A binder to this site on nucleoid-associated protein C8P65_10292 from Capnocytophaga faces a mixed chemical problem. The surface is largely helical, with aspartates and glutamates set among nonpolar side chains, so covering it means displacing water from charged groups as well as greasy ones.

Target sequence: MFGNMMDMMGKLQEIKQKTDEAKEQLSNVLLEESTADGSVKVTITANREIKSISISDTLLEDKEALEDFLILTLNKAIAKATEKNEATLAAVAKQGLPFNF

Starting nanobody (VHH): EVQLVESGGGLVQPGGSLRLSCAASGFTFSNYYMSWVRQAPGKGLEWIGRIGLTGITKYNPSLKSLVTISRDNSKNTLYLQMNSLRAEDTATYYCARHKNPYSPYPYSPGAYDYWGQGTTVTVSS

Modelled complex:
Amino acid sequence: MFGNMMDMMGKLQEIKQKTDEAKEQLSNVLLEESTADGSVKVTITANREIKSISISDTLLEDKEALEDFLILTLNKAIAKATEKNEATLAAVAKQGLPFNF
Amino acid sequence: EVQLVESGGGLVQPGGSLRLSCAASGFTFSNYYMSWVRQAPGKGLEWIGRIGLTGITKYNPSLKSLVTISRDNSKNTLYLQMNSLRAEDTATYYCARHKNPYSPYPYSPGAYDYWGQGTTVTVSS
Repeated sequence: MFGNMMDMMGKLQEIKQKTDEAKEQLSNVLLEESTADGSVKVTITANREIKSISISDTLLEDKEALEDFLILTLNKAIAKATEKNEATLAAVAKQGLPFNF
Repeated sequence: EVQLVESGGGLVQPGGSLRLSCAASGFTFSNYYMSWVRQAPGKGLEWIGRIGLTGITKYNPSLKSLVTISRDNSKNTLYLQMNSLRAEDTATYYCARHKNPYSPYPYSPGAYDYWGQGTTVTVSS
């Protein structure tokens, strides 16, 4: 009982450290999202920091379409970043759990 | 196959209101810009307005105060609400799907790849 408990505590501390390291590395994970025609492209980190927005010259002539495409693309990018963030941190936690008992 | 079917046309008195529907099938409705276009007897096509993916609309300035375009993506249906109808609003009304999410020439027939059969509205005293 005590030996199993001490092993679990050590692995939990290792998991926490690896989780903290993964949180720091998520800012280096770049994700892209775009409209179907490529007229708006967004690059975002897995920590939800927007790195770039690309807008076609043709779209600049249509304010209402630009607004529509930006709303759609930015929300999709944020959702993609959130999914990647949560999946990465969950995988680190699972990978560190002892499975051989 | 892509299908667009307009309904809700008919006879209405001047000053009246009417809501037209366009039932869409055979494609992912929520991914496409949609427009309403009308053609009065003996006249050319007149663009009424369009609705984007998030519900943002743009209208023909001459009709802006008379019409409202909406969409219900859960029912794959496009709507045109018309108010204060006049005799000059007598026309066949069409819904049309944009070829791409964006086209630099949204007012031309070439901007659309599929059209409905039309529904006729007659405004008569």

All structures and binding outcomes here are computed predictions, with no affinity measurements behind them. Numbering is sequential along each chain and follows no antibody scheme. Residues belong to the binder unless marked as the target's.

At the start, Tyr33 in CDR1 and Leu53 and Thr54 in CDR2 hydrogen-bond to target Asp68. Arg50 and Lys58 pair with target Asp62 and Glu64, respectively, and Tyr102 in CDR3 lies against target Phe69. Each candidate is made from the baseline, the best design so far.

## Candidate 1

Phenylalanine in place of Gly52, asparagine in place of Thr54 and alanine in place of Pro104 come out far behind in the prediction. No reliable pose emerges. Crowding beside target Asp68 or disruption of Thr54's hydrogen bonds to it could be responsible.

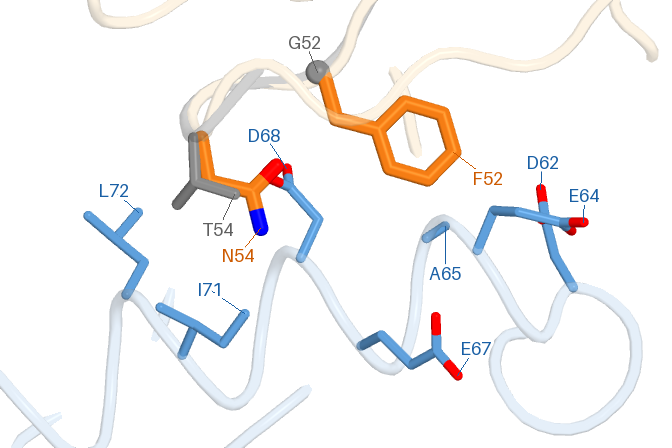
Phe52 and Asn54 overlaid on the baseline pose near target Asp68 and Ile71, with old side chains gray, new ones orange and target residues blue. Each close-up shows one of several predicted models, with close polar atoms joined by dashes; some don't hold up in repeat predictions, and the text doesn't count them.

## Candidate 2

With arginine in place of Ile56, arginine in place of Lys99 and serine in place of Ala111, the design is inferior by the score. Ile56 rests on target Glu64, Glu67 and Asp68, while both CDR3 residues lack steady contacts. The new pose is too uncertain to explain the loss.

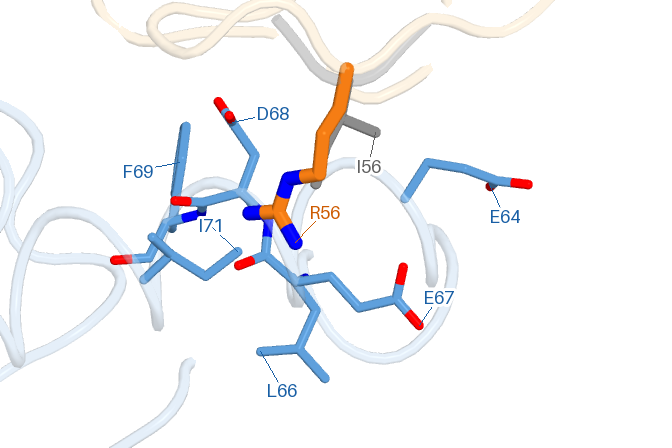
Arg56 overlaid on the baseline pose near target Glu64, Glu67 and Asp68.

## Candidate 3

Tyrosine in place of Ile56, valine in place of Lys58 and methionine in place of Pro101 are computed to be unfavorable. Valine cannot keep Lys58's salt bridge to target Glu64, a possible cost, although the model gives no dependable new contacts.

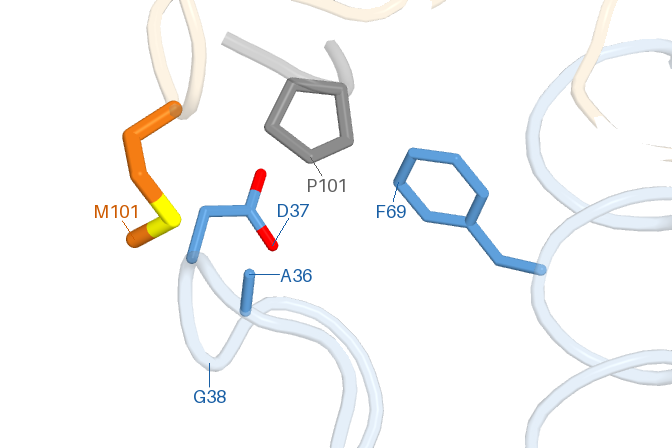
Met101 overlaid on the baseline pose near target Asp37 and Phe69.

## Candidate 4

Arginine in place of both Leu53 and Ile56, with tyrosine in place of Pro101, is predicted to be very damaging. The pose is unresolved, but a charge may be poorly suited to the spot where Leu53 meets target Leu72.

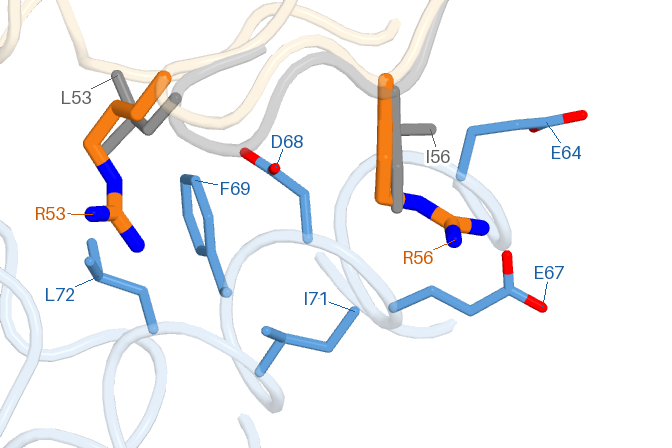
Arg53 and Arg56 overlaid on the baseline pose near target Asp68 and Leu72.

## Candidate 5

Arginine in place of both Thr54 and Ile56, with leucine in place of Asn100, is predicted to be advantageous and becomes the baseline. Arg54 trades threonine's hydrogen bonds for salt bridges to target Glu67 and Asp68, and Arg56 also pairs with target Glu67. Leu100 settles against target Asp37 and Phe69, where asparagine has no steady contact. Arg50 takes over Lys58's bridge to target Glu64.

Charge pairing and added nonpolar contact plausibly both help, but their shares cannot be separated. Arg56 also appears in candidates 2 and 4, so its companions evidently matter.

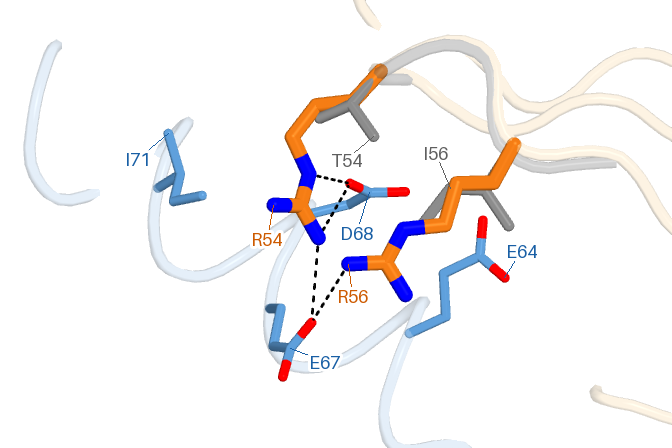
Arg54 and Arg56 near target Glu67 and Asp68, with the old binder overlaid on the new pose.

## Candidate 6

Glutamate in place of Asn31 is expected to enhance affinity and is carried forward. This CDR1 position keeps its contact with target Leu72 and gains a salt bridge to target Lys76. The longer, negative side chain probably helps by reaching that positive charge on an otherwise acidic face. Nearby, Leu53 regains contact with target Leu72.

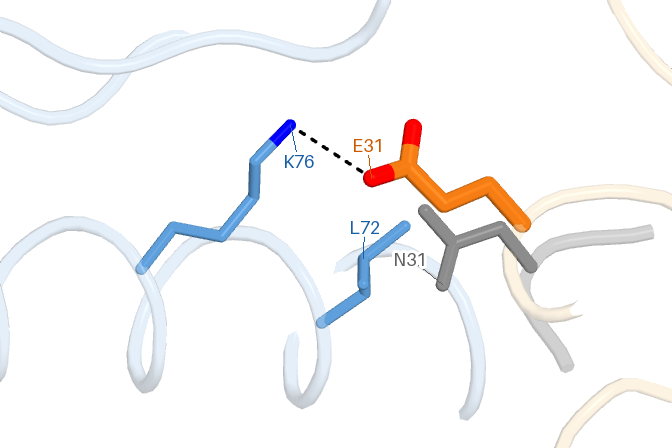
Glutamate in place of Asn31, beside target Leu72 and Lys76.

## Candidate 7

Phenylalanine in place of Leu53, with lysine in place of both Arg54 and Arg56, is far inferior by the score. No trustworthy pose results, although charge is conserved. The ring may fit badly against target Phe69 and Leu72, or lysine may fail to reproduce arginine's broad hydrogen-bonding surface.

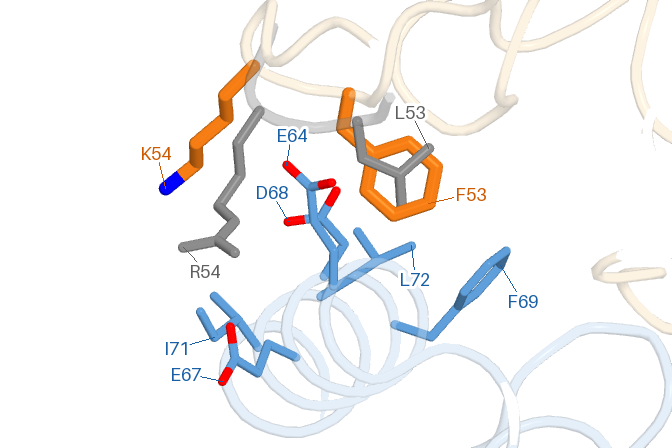
Phe53 and Lys54 near target Asp68, Phe69 and Leu72.

## Candidate 8

Tyrosine in place of Glu31, serine in place of Tyr33 and asparagine in place of Arg56 are computed to be strongly unfavorable. The new contacts are uncertain, but the candidate gives up both the charge facing target Lys76 and the ring covering target Ala65, Asp68 and Phe69.

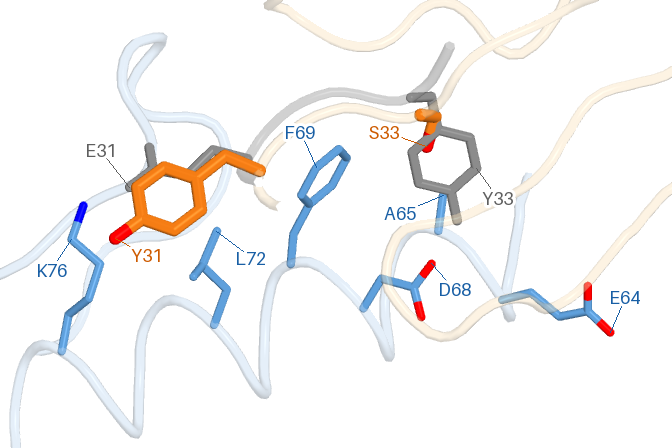
Tyr31 and Ser33 near target Asp68, Phe69 and Lys76.

## Candidate 9

With histidine in place of Tyr33, arginine in place of Pro101 and leucine in place of Tyr105, the design comes out behind in the prediction. His33 keeps the hydrogen bond to target Asp68 but packs less against it. Arg101 loses proline's contact with target Thr58 and only grazes target Asp37. Poorer packing may outweigh the polar contacts gained at target Asp62.

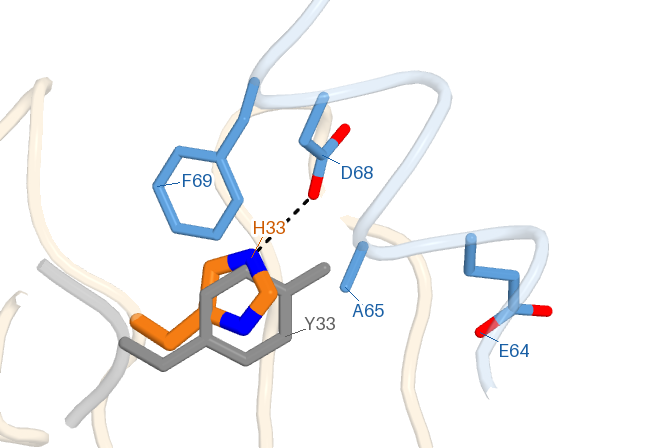
Histidine in place of Tyr33, beside target Ala65, Asp68 and Phe69.

## Candidate 10

Phenylalanine in place of Tyr33, histidine in place of Tyr102 and asparagine in place of Tyr105 come out ahead in the prediction, giving a new baseline. Phe33 preserves the ring's packing without the hydrogen bond to target Asp68, suggesting that this bond is dispensable. His102 keeps tyrosine's contacts, reaches target Leu59 and hydrogen-bonds to target Asp62. Asn105 makes no lasting contact.

The salt bridges also shift: Arg50 gains target Asp62 and Arg56 gains target Asp68, while Arg54 loses target Glu67. No single replacement can take the credit.

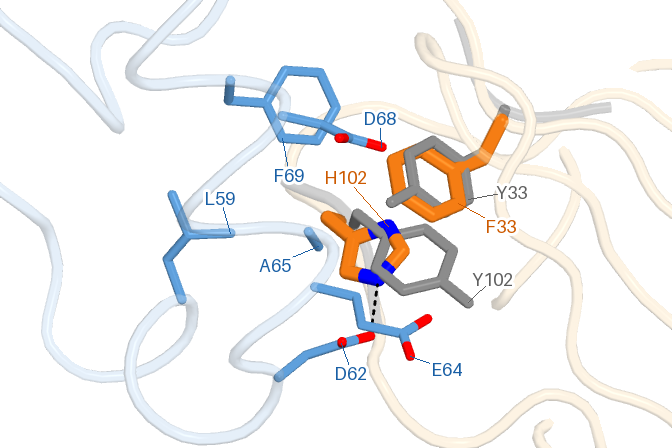
Phe33 and His102 near target Leu59, Asp62, Asp68 and Phe69.

## Candidate 11

Leucine in place of Gly52, alanine in place of Arg54 and asparagine in place of Arg56 are expected to reduce affinity greatly. Leu52 adds packing against target Glu64 and Asp68, and the Ala54 backbone bonds to the latter. These seem poor compensation for both arginines' salt bridges.

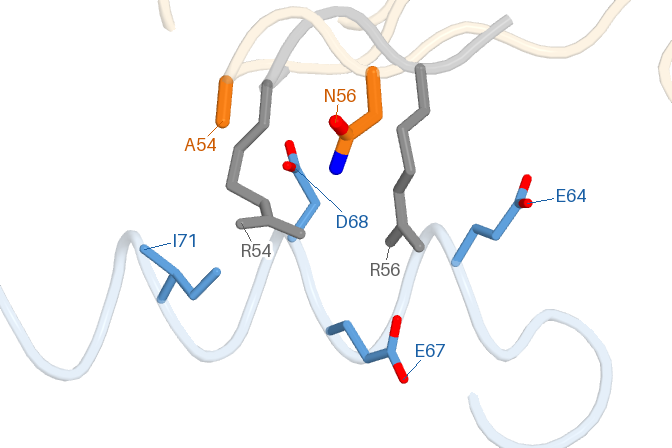
Ala54 and Asn56 near target Glu64, Glu67 and Asp68.

## Candidate 12

Tyrosine in place of Arg50, aspartate in place of Leu53 and histidine in place of Pro104 are predicted to be severely damaging. The binder cannot be placed with confidence. Possible causes include losing Arg50's bridges, putting a negative charge beside target Asp68 and disturbing Pro104's fit against target Glu61 and Asp62.

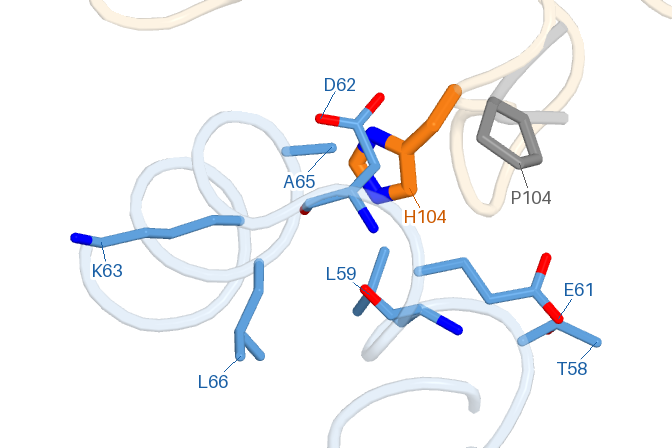
His104 overlaid on the baseline pose near target Glu61 and Asp62.

## Candidate 13

Lysine in place of Arg50 is computed to be unfavorable. Arginine bridges target Asp62 and Glu64, whereas lysine holds only the aspartate, and His102 and Pro104 each lose some packing. The forked guanidinium group apparently spans these acids better than a lone amine.

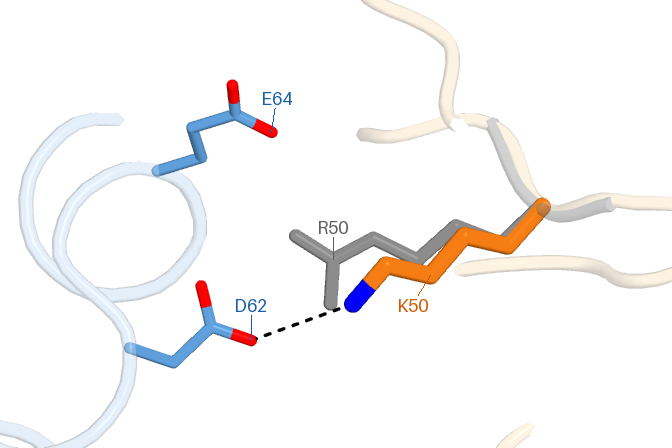
Lysine in place of Arg50, beside target Asp62 and Glu64.

## Candidate 14

Tyrosine in place of Phe33, threonine in place of Arg54 and isoleucine in place of Arg56 fall far behind in the prediction. Tyr33 recovers its hydrogen bond to target Asp68, but Thr54 and Ile56 merely brush the helix. As in candidate 11, the lost salt bridges are the likely cost.

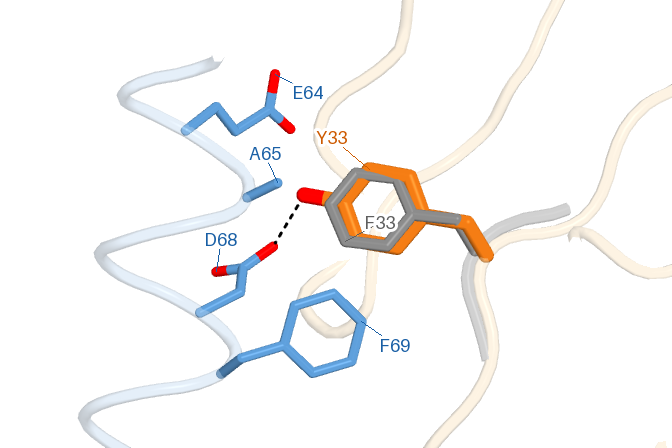
Tyrosine in place of Phe33, beside target Ala65, Asp68 and Phe69.

## Candidate 15

With alanine in place of Gly52, leucine in place of Arg56 and lysine in place of Leu100, the design is markedly inferior by the score. It has no convincing pose. Leucine cannot bridge target Glu67 and Asp68, and lysine may suit target Phe69 poorly despite the nearby target Asp37.

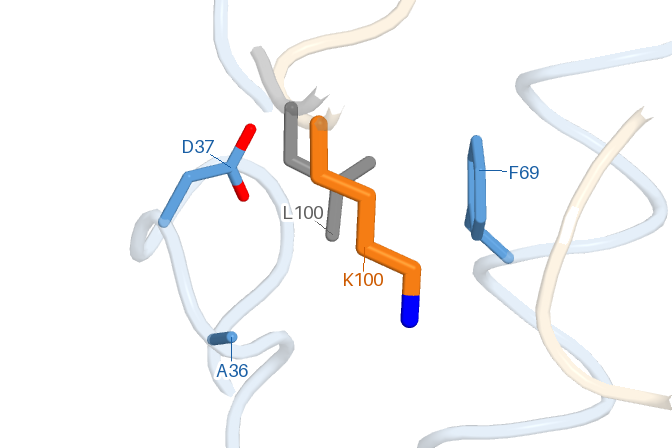
Lysine in place of Leu100, beside target Asp37 and Phe69.

## Candidate 16

Isoleucine in place of Arg56, glycine in place of Leu100 and tyrosine in place of His102 are expected to reduce affinity. Ile56 touches target Glu64 but forms no salt bridges. Gly100 exchanges side-chain packing for a backbone hydrogen bond with target Asp37. Tyr102 reproduces histidine's contacts, which points to the other two replacements.

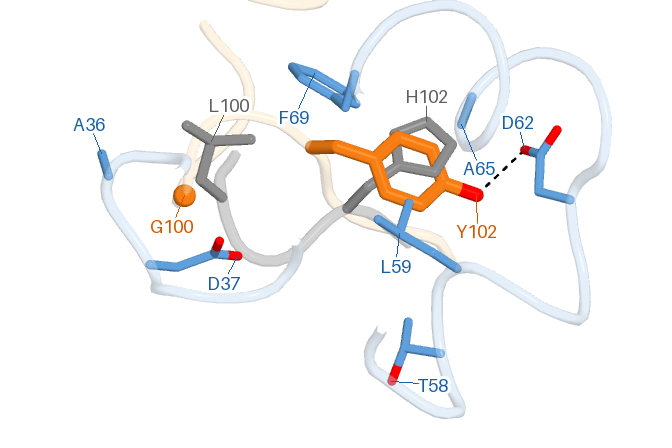
Gly100 and Tyr102 near target Asp37, Asp62 and Phe69.

## Candidate 17

Isoleucine in place of Leu53, lysine in place of Arg54 and alanine in place of Lys58 are computed to be highly unfavorable. Ile53 retains leucine's contacts, and Lys58 has little contact to lose. Lys54 still lies against target Asp68 and Ile71 but forms no salt bridge, a plausible cause alongside reduced CDR3 packing.

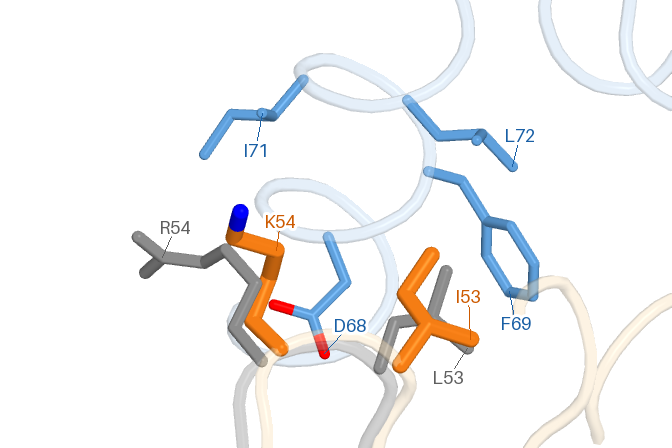
Ile53 and Lys54 near target Asp68, Ile71 and Leu72.

## What the target wants

Candidate 10 is the best design overall, far ahead of the start in the prediction, with an interface modelled at moderate confidence. It carries Glu31, Phe33, Arg54, Arg56, Leu100, His102 and Asn105.

Final sequence: EVQLVESGGGLVQPGGSLRLSCAASGFTFSEYFMSWVRQAPGKGLEWIGRIGLRGRTKYNPSLKSLVTISRDNSKNTLYLQMNSLRAEDTATYYCARHKLPHSPNPYSPGAYDYWGQGTTVTVSS

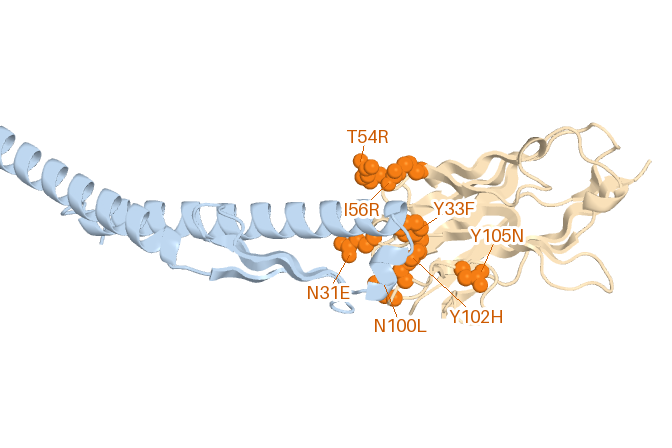
The final complex, with the target pale blue, the binder pale orange and side chains that differ from the start as orange spheres.

The predictions favor arginines at binder positions 50, 54 and 56, facing target Asp62, Glu64, Glu67 and Asp68, and glutamate at 31, facing target Lys76. Around target Phe69 and Leu72 they favor nonpolar cover from Phe33, Leu53 and Leu100. Position 102 suits a ring that can also hydrogen-bond to target Asp62. Only the preferences at 31 and 50 rest on single replacements, and the others are inferred from combinations.

The predictions argue against exchanging the arginines for neutral residues or even lysine, shrinking the ring at 33, and placing charge at 53 or 100. Every candidate that enlarges Gly52 also falls far behind, though always with other replacements, so glycine is the safer choice there.